# Designing an antibody against Fusobacterium tail protein X

The target is tail protein X from Fusobacterium, or possibly one domain of it: MKNELDTKVNVYITENGDTWDKVSYKVYGHGRMAAMLFHENPDFSSVVIFEDGVMLICPEEKRERSKELPEWIS

Its binding site combines hydrophobic strand residues with acidic loops.

The binder starts as this antibody Fv: VH: QVQLVQSGAEVKKPGASVKVSCRASGYTFTYYAISWVRQAPGQGLEWMGWIQPKDGNTDYSQKLQGRVTMTTDTSTNTVYMELRTLQSDDTAVYYCARDNAFGGGGGSYQLFSVWGQGTTVTVSS VL: DVVMTQSPLSLPVTLGQPASISCRSSQSLLDSYGLYLLNWFQQGPGQSPRRLIYKASVRSSGVPDRFSGSGSGTDFTLKISRVEAEDVGVYYCMQGLQSRATFGGGTKVEIK

Folding the sequences together gives this model.
């Protein structure tokens, strides 16, 4: 993994029909940050489906550099 | 349905003040900033300022700083814009527009998703 | 303040033909998050403005797909692929990046 220090995007402006999971996919490329997005944006905690124009704080995704790989299999 | 309904037309003399209301419905009032934009006859659009209903924070255009005050009444989901010391070049249609929602406070990105019907203010001697 | 310059100022078009409106900003509209906060509005005769496009290229809900926005940096374009009678009116671009929005001077679209 080459860019261990650079997970960008601190703000996302929603589009009509976005959900927390969809925003996670759009911002981070996967759904795993949906819960973090929800917790970092408590003013919108009752929203299930967004209108356009909601500005969400998108925290930097933390990843384990030293423990991850690879221990895995082979 | 998201709606912004504005108060009726006003005719004023130079030096007077005008206070225009904008009542919001169909969405969570405190989630979105409201901007005011005006349009002089035959002219383009000019941003005046915004207010965030959640905390009352405002920002006004430099041209109007000192003459404009925006307030809210969250019990009626209404924003007010007051323009003081009116001059003839303040004659315009005044619009309120729903701006962006921002969970950390004020609205720094302006998107104007929904507009009110406009309020004509005429200033004549 | 960011100056927004539209062209043309007047655009007579034949029904069913394409139309293209240009908007240029005095500085880049790219924010620190990689977004272009350029908006397009339509104002029909005697009506309030209506947002057509935000984030340079995203259509607002209910806007027909004959409207499209494109561009980057300082140069942006609104296209109408097939003009209809209801499309007459004045079109404005607006920058929403700086906390004090500024509008282009407008482009009047008429059927001719």
């Amino acid at each position: 993994m080459k860019n261990e220090l650079d997970t960008k995007v601190n703000v996302y402006i929603t589009e009509n029909g976005d959900t927390w999971d969809k925003v996670s996919y759009k911002v981070y490329g996967h759904g795993r940050m949906a819960a973090m997005l929800f917790h970092e944006n408590p003013d919108f905690s009752s929203v299930v489906i967004f209108e356009d124009g909601v500005m969400l704080i998108c925290p930097e995704e933390k990843r384990e550099r030293s423990k991850e790989l690879p221990e895995w299999i082979s | 349905q998201v709606q912004l309904v504005q108060s009726g037309a006003e005719v004023k003399k130079p030096g007077a003040s005008v206070k225009v209301s904008c009542r919001a419905s169909g969405y969570t009032f405190t989630y979105y900033a409201i901007s005011w934009v005006r349009q002089a006859p035959g002219q383009g659009l000019e941003w005046m300022g915004w207010i965030q209903p959640k905390d009352g924070n405002t920002d006004y255009s430099q041209k109007l700083q000192g003459r404009v005050t925006m307030t809210t009444d969250t019990s009626t989901n209404t924003v007010y814009m007051e323009l003081r010391t009116l001059q003839s070049d303040d004659t315009a249609v005044y619009y309120c527009a729903r701006d962006n929602a921002f969970g950390g406070g004020g609205g720094s990105y302006q998107l104007f998703s929904v507009w009110g019907q406009g309020t004509t203010v005429t200033v004549s001697s | 303040d960011v100056v927004m310059t539209q062209s043309p100022l007047s655009l007579p078009v034949t029904l069913g033909q394409p139309a293209s409106i240009s908007c240029r900003s005095s500085q880049s509209l790219l924010d620190s998050y990689g977004l272009y906060l350029l908006n397009w509005f339509q104002q029909g005769p005697g009506q309030s403005p209506r947002r057509l496009i935000y984030k340079a290229s995203v259509r607002s809900s209910g806007v027909p797909d004959r409207f499209s926005g494109s561009g980057s940096g300082t140069d942006f374009t609104l296209k109408i692929s097939r003009v209809e009678a209801e499309d007459v009116g004045v079109y404005y671009c607006m920058q929403g990046l700086q906390s004090r929005a500024t509008f282009g001077g407008g482009t009047k679209v008429e059927i001719k």

H: and L: mark its heavy and light chains, each numbered sequentially; unprefixed residues belong to the target. All structures and effects on binding come from a prediction model, not from measurement. The baseline is the best design so far.

## Round 1

What does H:Y27P/H:R98W/H:L111S do to the starting design?

It makes binding less likely, by the model. In CDR-H3, H:Arg98 originally forms a salt bridge with Glu51 and H:Leu111 rests against Ile13 and Gly53, while H:Tyr27 in CDR-H1 grazes Glu51. The variant cannot be placed reliably; losing the charge pair and hydrophobic cover may explain why.

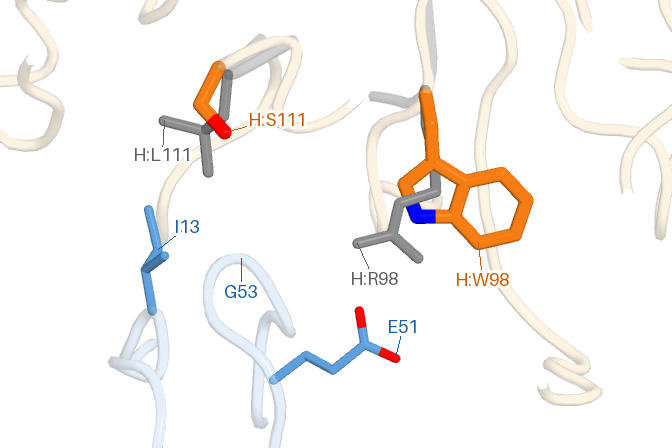
H:L111S/H:R98W overlaid on the earlier pose near Ile13, Glu51 and Gly53, with old side chains gray, new ones orange and target residues blue. Only one of the repeated predictions is pictured each time, with dashes for its possible hydrogen bonds; the text follows the consensus of the predictions, so the two can differ.

## Round 2

How does L:L30V fare?

The model finds it more likely to bind, and it becomes the baseline. Neither side chain at this CDR-L1 position steadily touches the target, so contacts do not explain the gain.

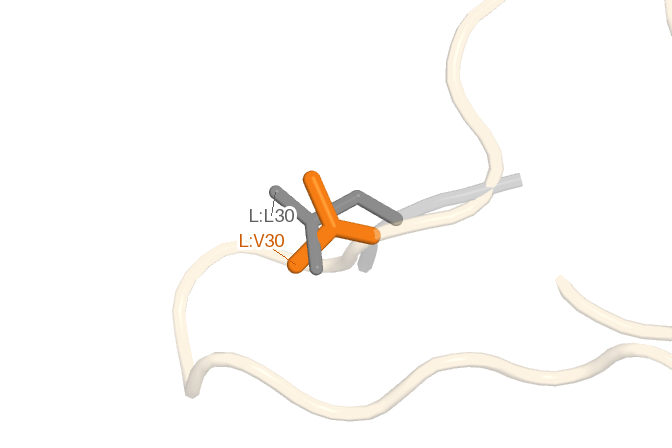
L:L30V, with no target residue close enough to draw.

## Round 3

What follows from H:Y109W?

Binding is predicted to be less likely. H:Tyr109 in CDR-H3 lies against Val11, Ile13 and Met55, whereas tryptophan leaves the binding mode uncertain. Its larger ring may not fit this patch.

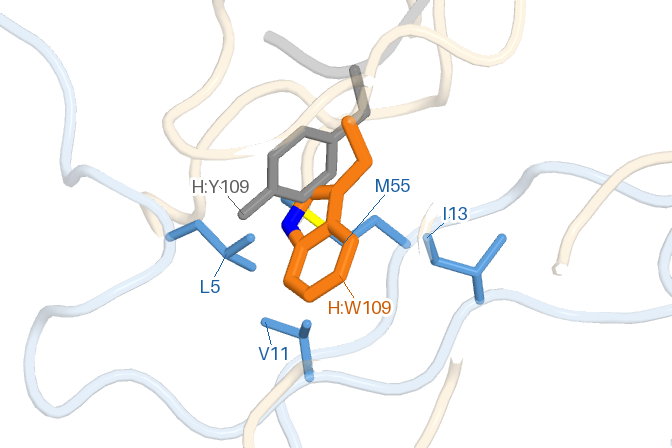
H:Y109W beside Leu5, Val11, Ile13 and Met55.

## Round 4

How does H:Y32F/H:N100V/L:Y33F compare?

It is more likely to bind, by the model, and is carried forward. H:Phe32 in CDR-H1 trades a hydrogen bond to the Asp52 backbone for packing against Glu51 and Val54. H:Val100 in CDR-H3 only brushes Met55, which asparagine packed against, and L:Phe33 in CDR-L1 retains Val9, Asn10 and Val11. The new nonpolar packing may help, but no mutation is isolated.

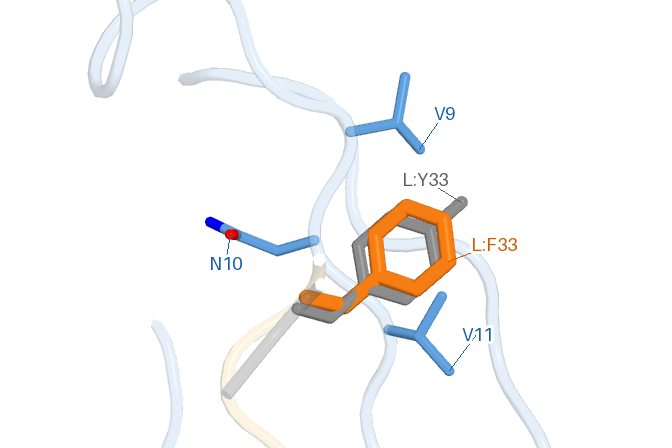
L:Y33F beside Val9, Asn10 and Val11.

## Round 5

What happens with H:G103P/H:G104S/L:L35S?

The computed likelihood of binding rises, giving a new baseline. Where CDR-H3 glycines hardly reached the target, H:Pro103 meets Met55 and Ile57, and H:Ser104 hydrogen-bonds to Asp43 through backbone and side chain. Replacing glycines may also stiffen the loop. In CDR-L1, L:Ser35 gives up Val11 and Ile13, while L:Phe33 gains Tyr12, Val27 and Cys58.

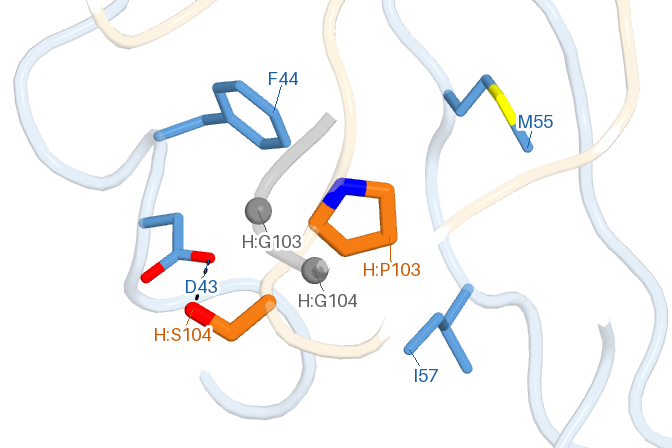
H:G103P/H:G104S beside Asp43, Phe44, Met55 and Ile57.

## Round 6

What is the effect of H:G106V/L:S32F/L:Y54H?

The model finds binding about as likely, so the baseline stays. H:Val106 adds packing against Met55 and Ile57, and L:Phe32 against Asn10. Framework residue L:Tyr54 touched Glu15 and Asp52 and hydrogen-bonded to the Asn16 backbone; histidine instead bonds to Glu15. Gains and losses may cancel.

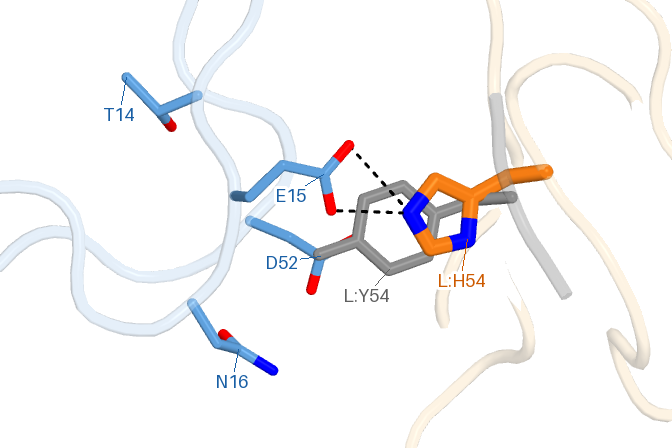
L:Y54H beside Thr14, Glu15, Asn16 and Asp52.

## Round 7

Where does H:V100L/L:F33Q/L:Y54T lead?

This variant is far less likely to bind, by the model, and is dropped. H:Leu100 adds Ile13 and Gly53 contacts, and L:Gln33 exchanges some ring packing for hydrogen bonds to Asn10 and the Val11 backbone. L:Thr54 loses all of tyrosine's steady contacts, a plausible but unisolated cause.

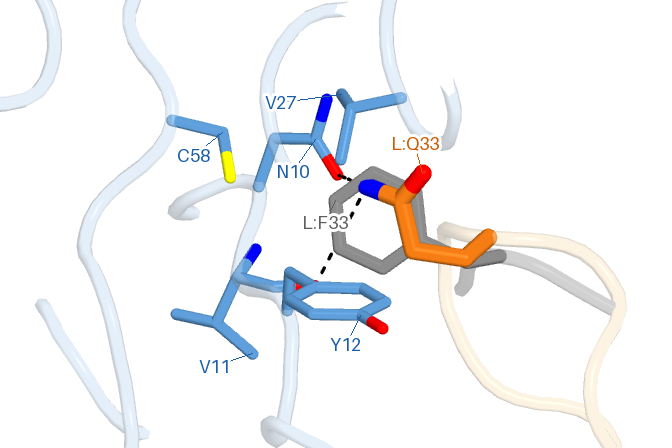
L:F33Q beside Asn10, Val11, Tyr12, Val27 and Cys58.

## Round 8

What does L:L37K do?

Predicted binding becomes far less likely. L:Leu37 in CDR-L1 sits against Ile13; with lysine, no dependable complex emerges. Burying a charge against this hydrophobic residue is probably costly.

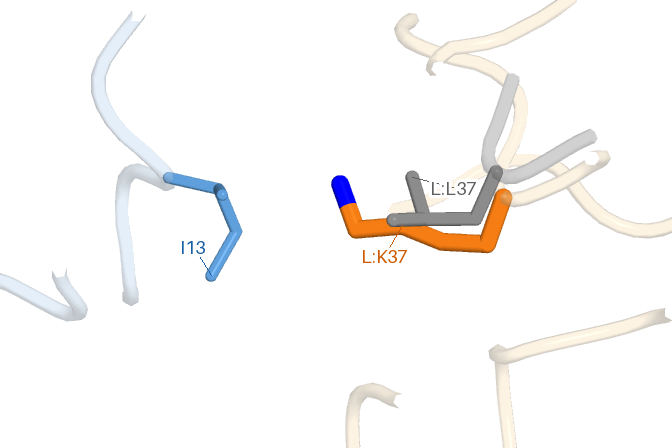
L:L37K beside Ile13.

## Round 9

How does H:V100M/L:S61N turn out?

The model rates it more likely to bind, and both mutations are kept. H:Met100 extends valine's Met55 contact to Ile13 and Gly53, while L:Asn61 in CDR-L2 loses serine's hydrogen bond to Asn16. Methionine's flexible, nonpolar reach may suit these strands. Leucine reached the same residues in round 7, where accompanying mutations may have masked a benefit.

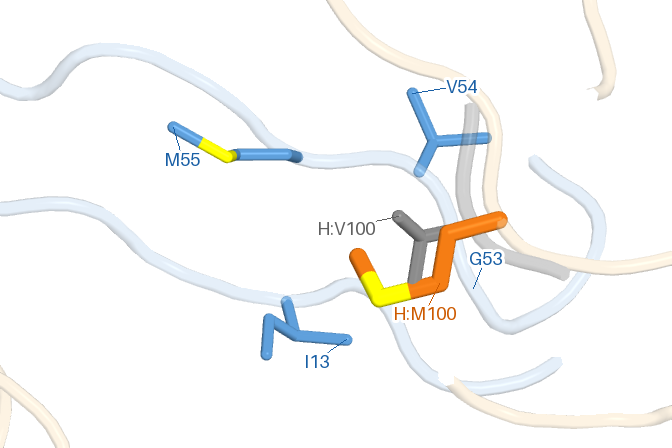
H:V100M beside Ile13, Gly53, Val54 and Met55.

## Round 10

What comes of H:G107S/L:Y54S?

Binding is far less likely, by the model. H:Ser107, like the glycine it replaces, merely grazes Met55. L:Ser54 loses Glu15, Asn16 and Asp52. Together with the threonine and histidine results, this suggests the position needs enough length to reach the target's loops.

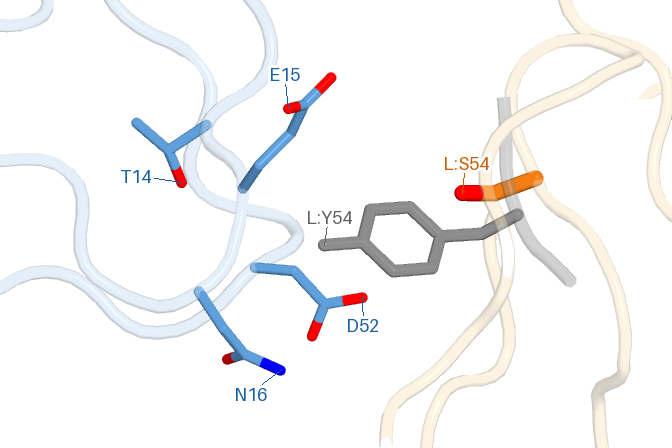
L:Y54S beside Thr14, Glu15, Asn16 and Asp52.

## Round 11

How does the design respond to H:G106E/L:D31W?

Its predicted chance of binding falls. Both positions previously made only glancing contact. Now H:Glu106 lies against Met55, and L:Trp31 in CDR-L1 covers Val11 and Ile13 and hydrogen-bonds to the Val11 backbone. However, H:Tyr109 loses Ile13 while gaining Met55. That shift, or a carboxylate beside nonpolar surface, may outweigh the additions.

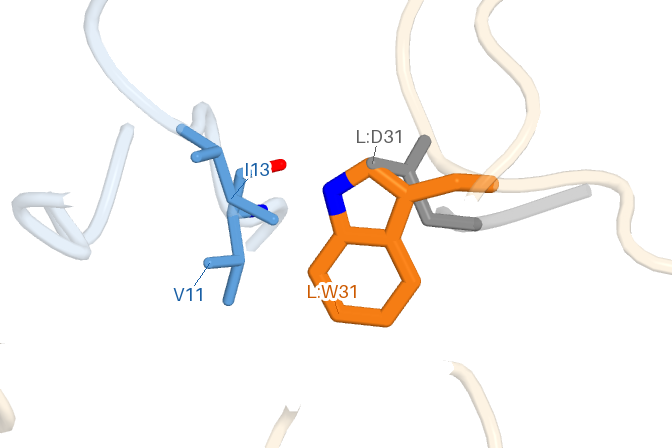
L:D31W beside Val11 and Ile13.

## Round 12

What about H:Y31T/L:S32L/L:L37N?

The model judges it less likely to bind. H:Thr31 in CDR-H1 loses tyrosine's Ser46 hydrogen bond and most contact with Phe44. L:Leu32 forfeits serine's bond to the Val11 backbone, and L:Asn37 lets go of Ile13. Any of these losses could contribute.

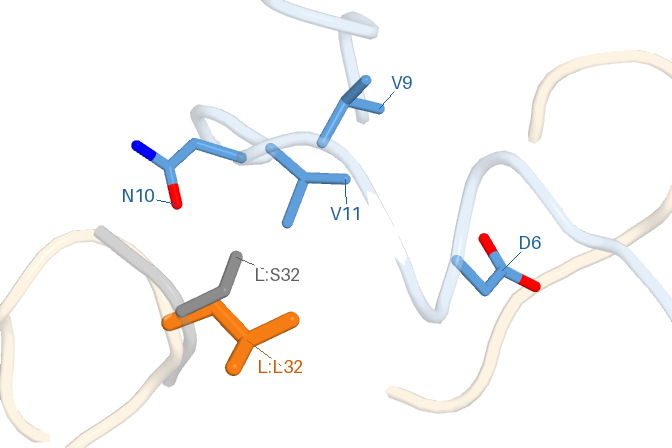
L:S32L beside Asp6, Val9, Asn10 and Val11.

## Round 13

What results from H:Y31R/L:S32N?

Binding becomes more likely, by the model, and this is the new baseline. H:Arg31 preserves the Phe44 packing and Ser46 hydrogen bond, and its charge may suit this acidic site. L:Asn32 hydrogen-bonds to Asn10 instead of Val11. H:Ser108 and H:Tyr109 also gain hydrogen bonds to Asp6, so the benefit may be partly indirect.

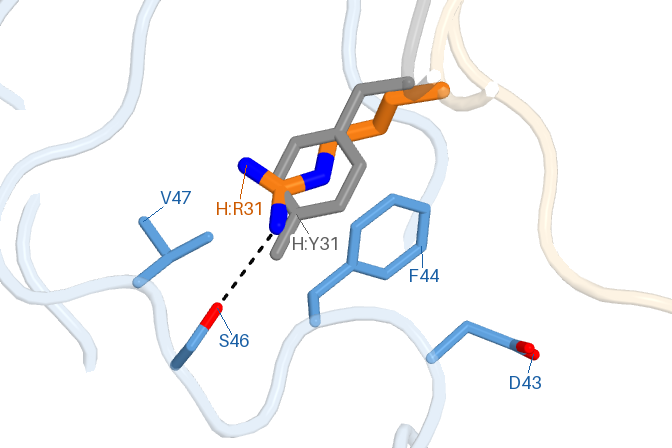
H:Y31R beside Asp43, Phe44, Ser46 and Val47.

## Round 14

How does H:S108Y/L:V58N perform?

It is predicted to be far less likely to bind. In the baseline, H:Ser108 in CDR-H3 bonds to Asp6 and L:Val58 in CDR-L2 leans on Glu15. The variant has no trustworthy placement, so crowding by tyrosine is only a guess.

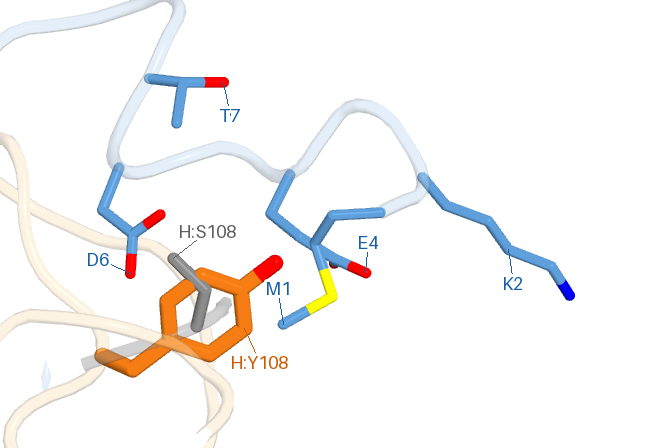
H:S108Y overlaid on the earlier pose near Glu4, Asp6 and Thr7.

## Round 15

What does H:K54S/L:F33L bring?

The modelled likelihood of binding is about unchanged, and the baseline stands. H:Ser54 in CDR-H2 loses lysine's salt bridge with Asp43, while L:Leu33 keeps phenylalanine's contacts except Cys58. Neither lost contact appears essential.

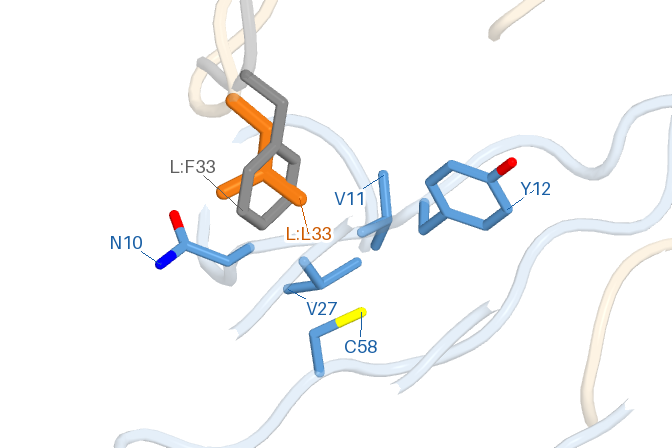
L:F33L beside Asn10, Val11, Tyr12, Val27 and Cys58.

## What the target wants

The best design, from round 13, is far more likely to bind than the start, by the model: VH: QVQLVQSGAEVKKPGASVKVSCRASGYTFTRFAISWVRQAPGQGLEWMGWIQPKDGNTDYSQKLQGRVTMTTDTSTNTVYMELRTLQSDDTAVYYCARDMAFPSGGGSYQLFSVWGQGTTVTVSS VL: DVVMTQSPLSLPVTLGQPASISCRSSQSLVDNFGSYLLNWFQQGPGQSPRRLIYKASVRSNGVPDRFSGSGSGTDFTLKISRVEAEDVGVYYCMQGLQSRATFGGGTKVEIK

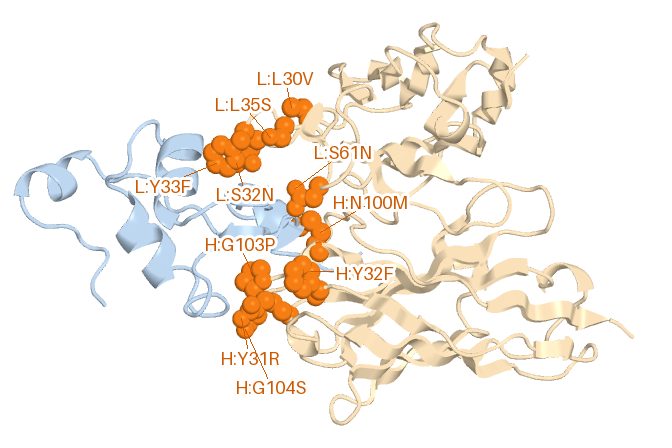
The final complex, with the target pale blue, the binder pale orange and side chains that differ from the start as orange spheres.

The predictions favor nonpolar cover over Ile13, Phe44 and Met55, supplied by H:Met100, H:Ala101, H:Phe102, H:Pro103, H:Tyr109 and L:Leu37, with H:Ala101 also pairing backbones with Gly53 and Met55. H:Phe32 and a hydrophobic residue such as L:Phe33 extend that cover.

Around it, they favor polar partners: H:Ser104 for Asp43, H:Ser108 for Asp6, H:Arg31 for Ser46, L:Asn32 for Asn10, and a long, hydrogen-bonding ring at L:Tyr54. H:Arg98, L:Arg51 and L:Lys55 pair with Glu51, Asp52 and Glu15, respectively, though none is tested alone.

They disfavor lysine in place of L:Leu37 and tryptophan in place of H:Tyr109. Less certainly, because those mutations come in combinations, they also disfavor small side chains replacing L:Tyr54 and bulk replacing H:Ser108.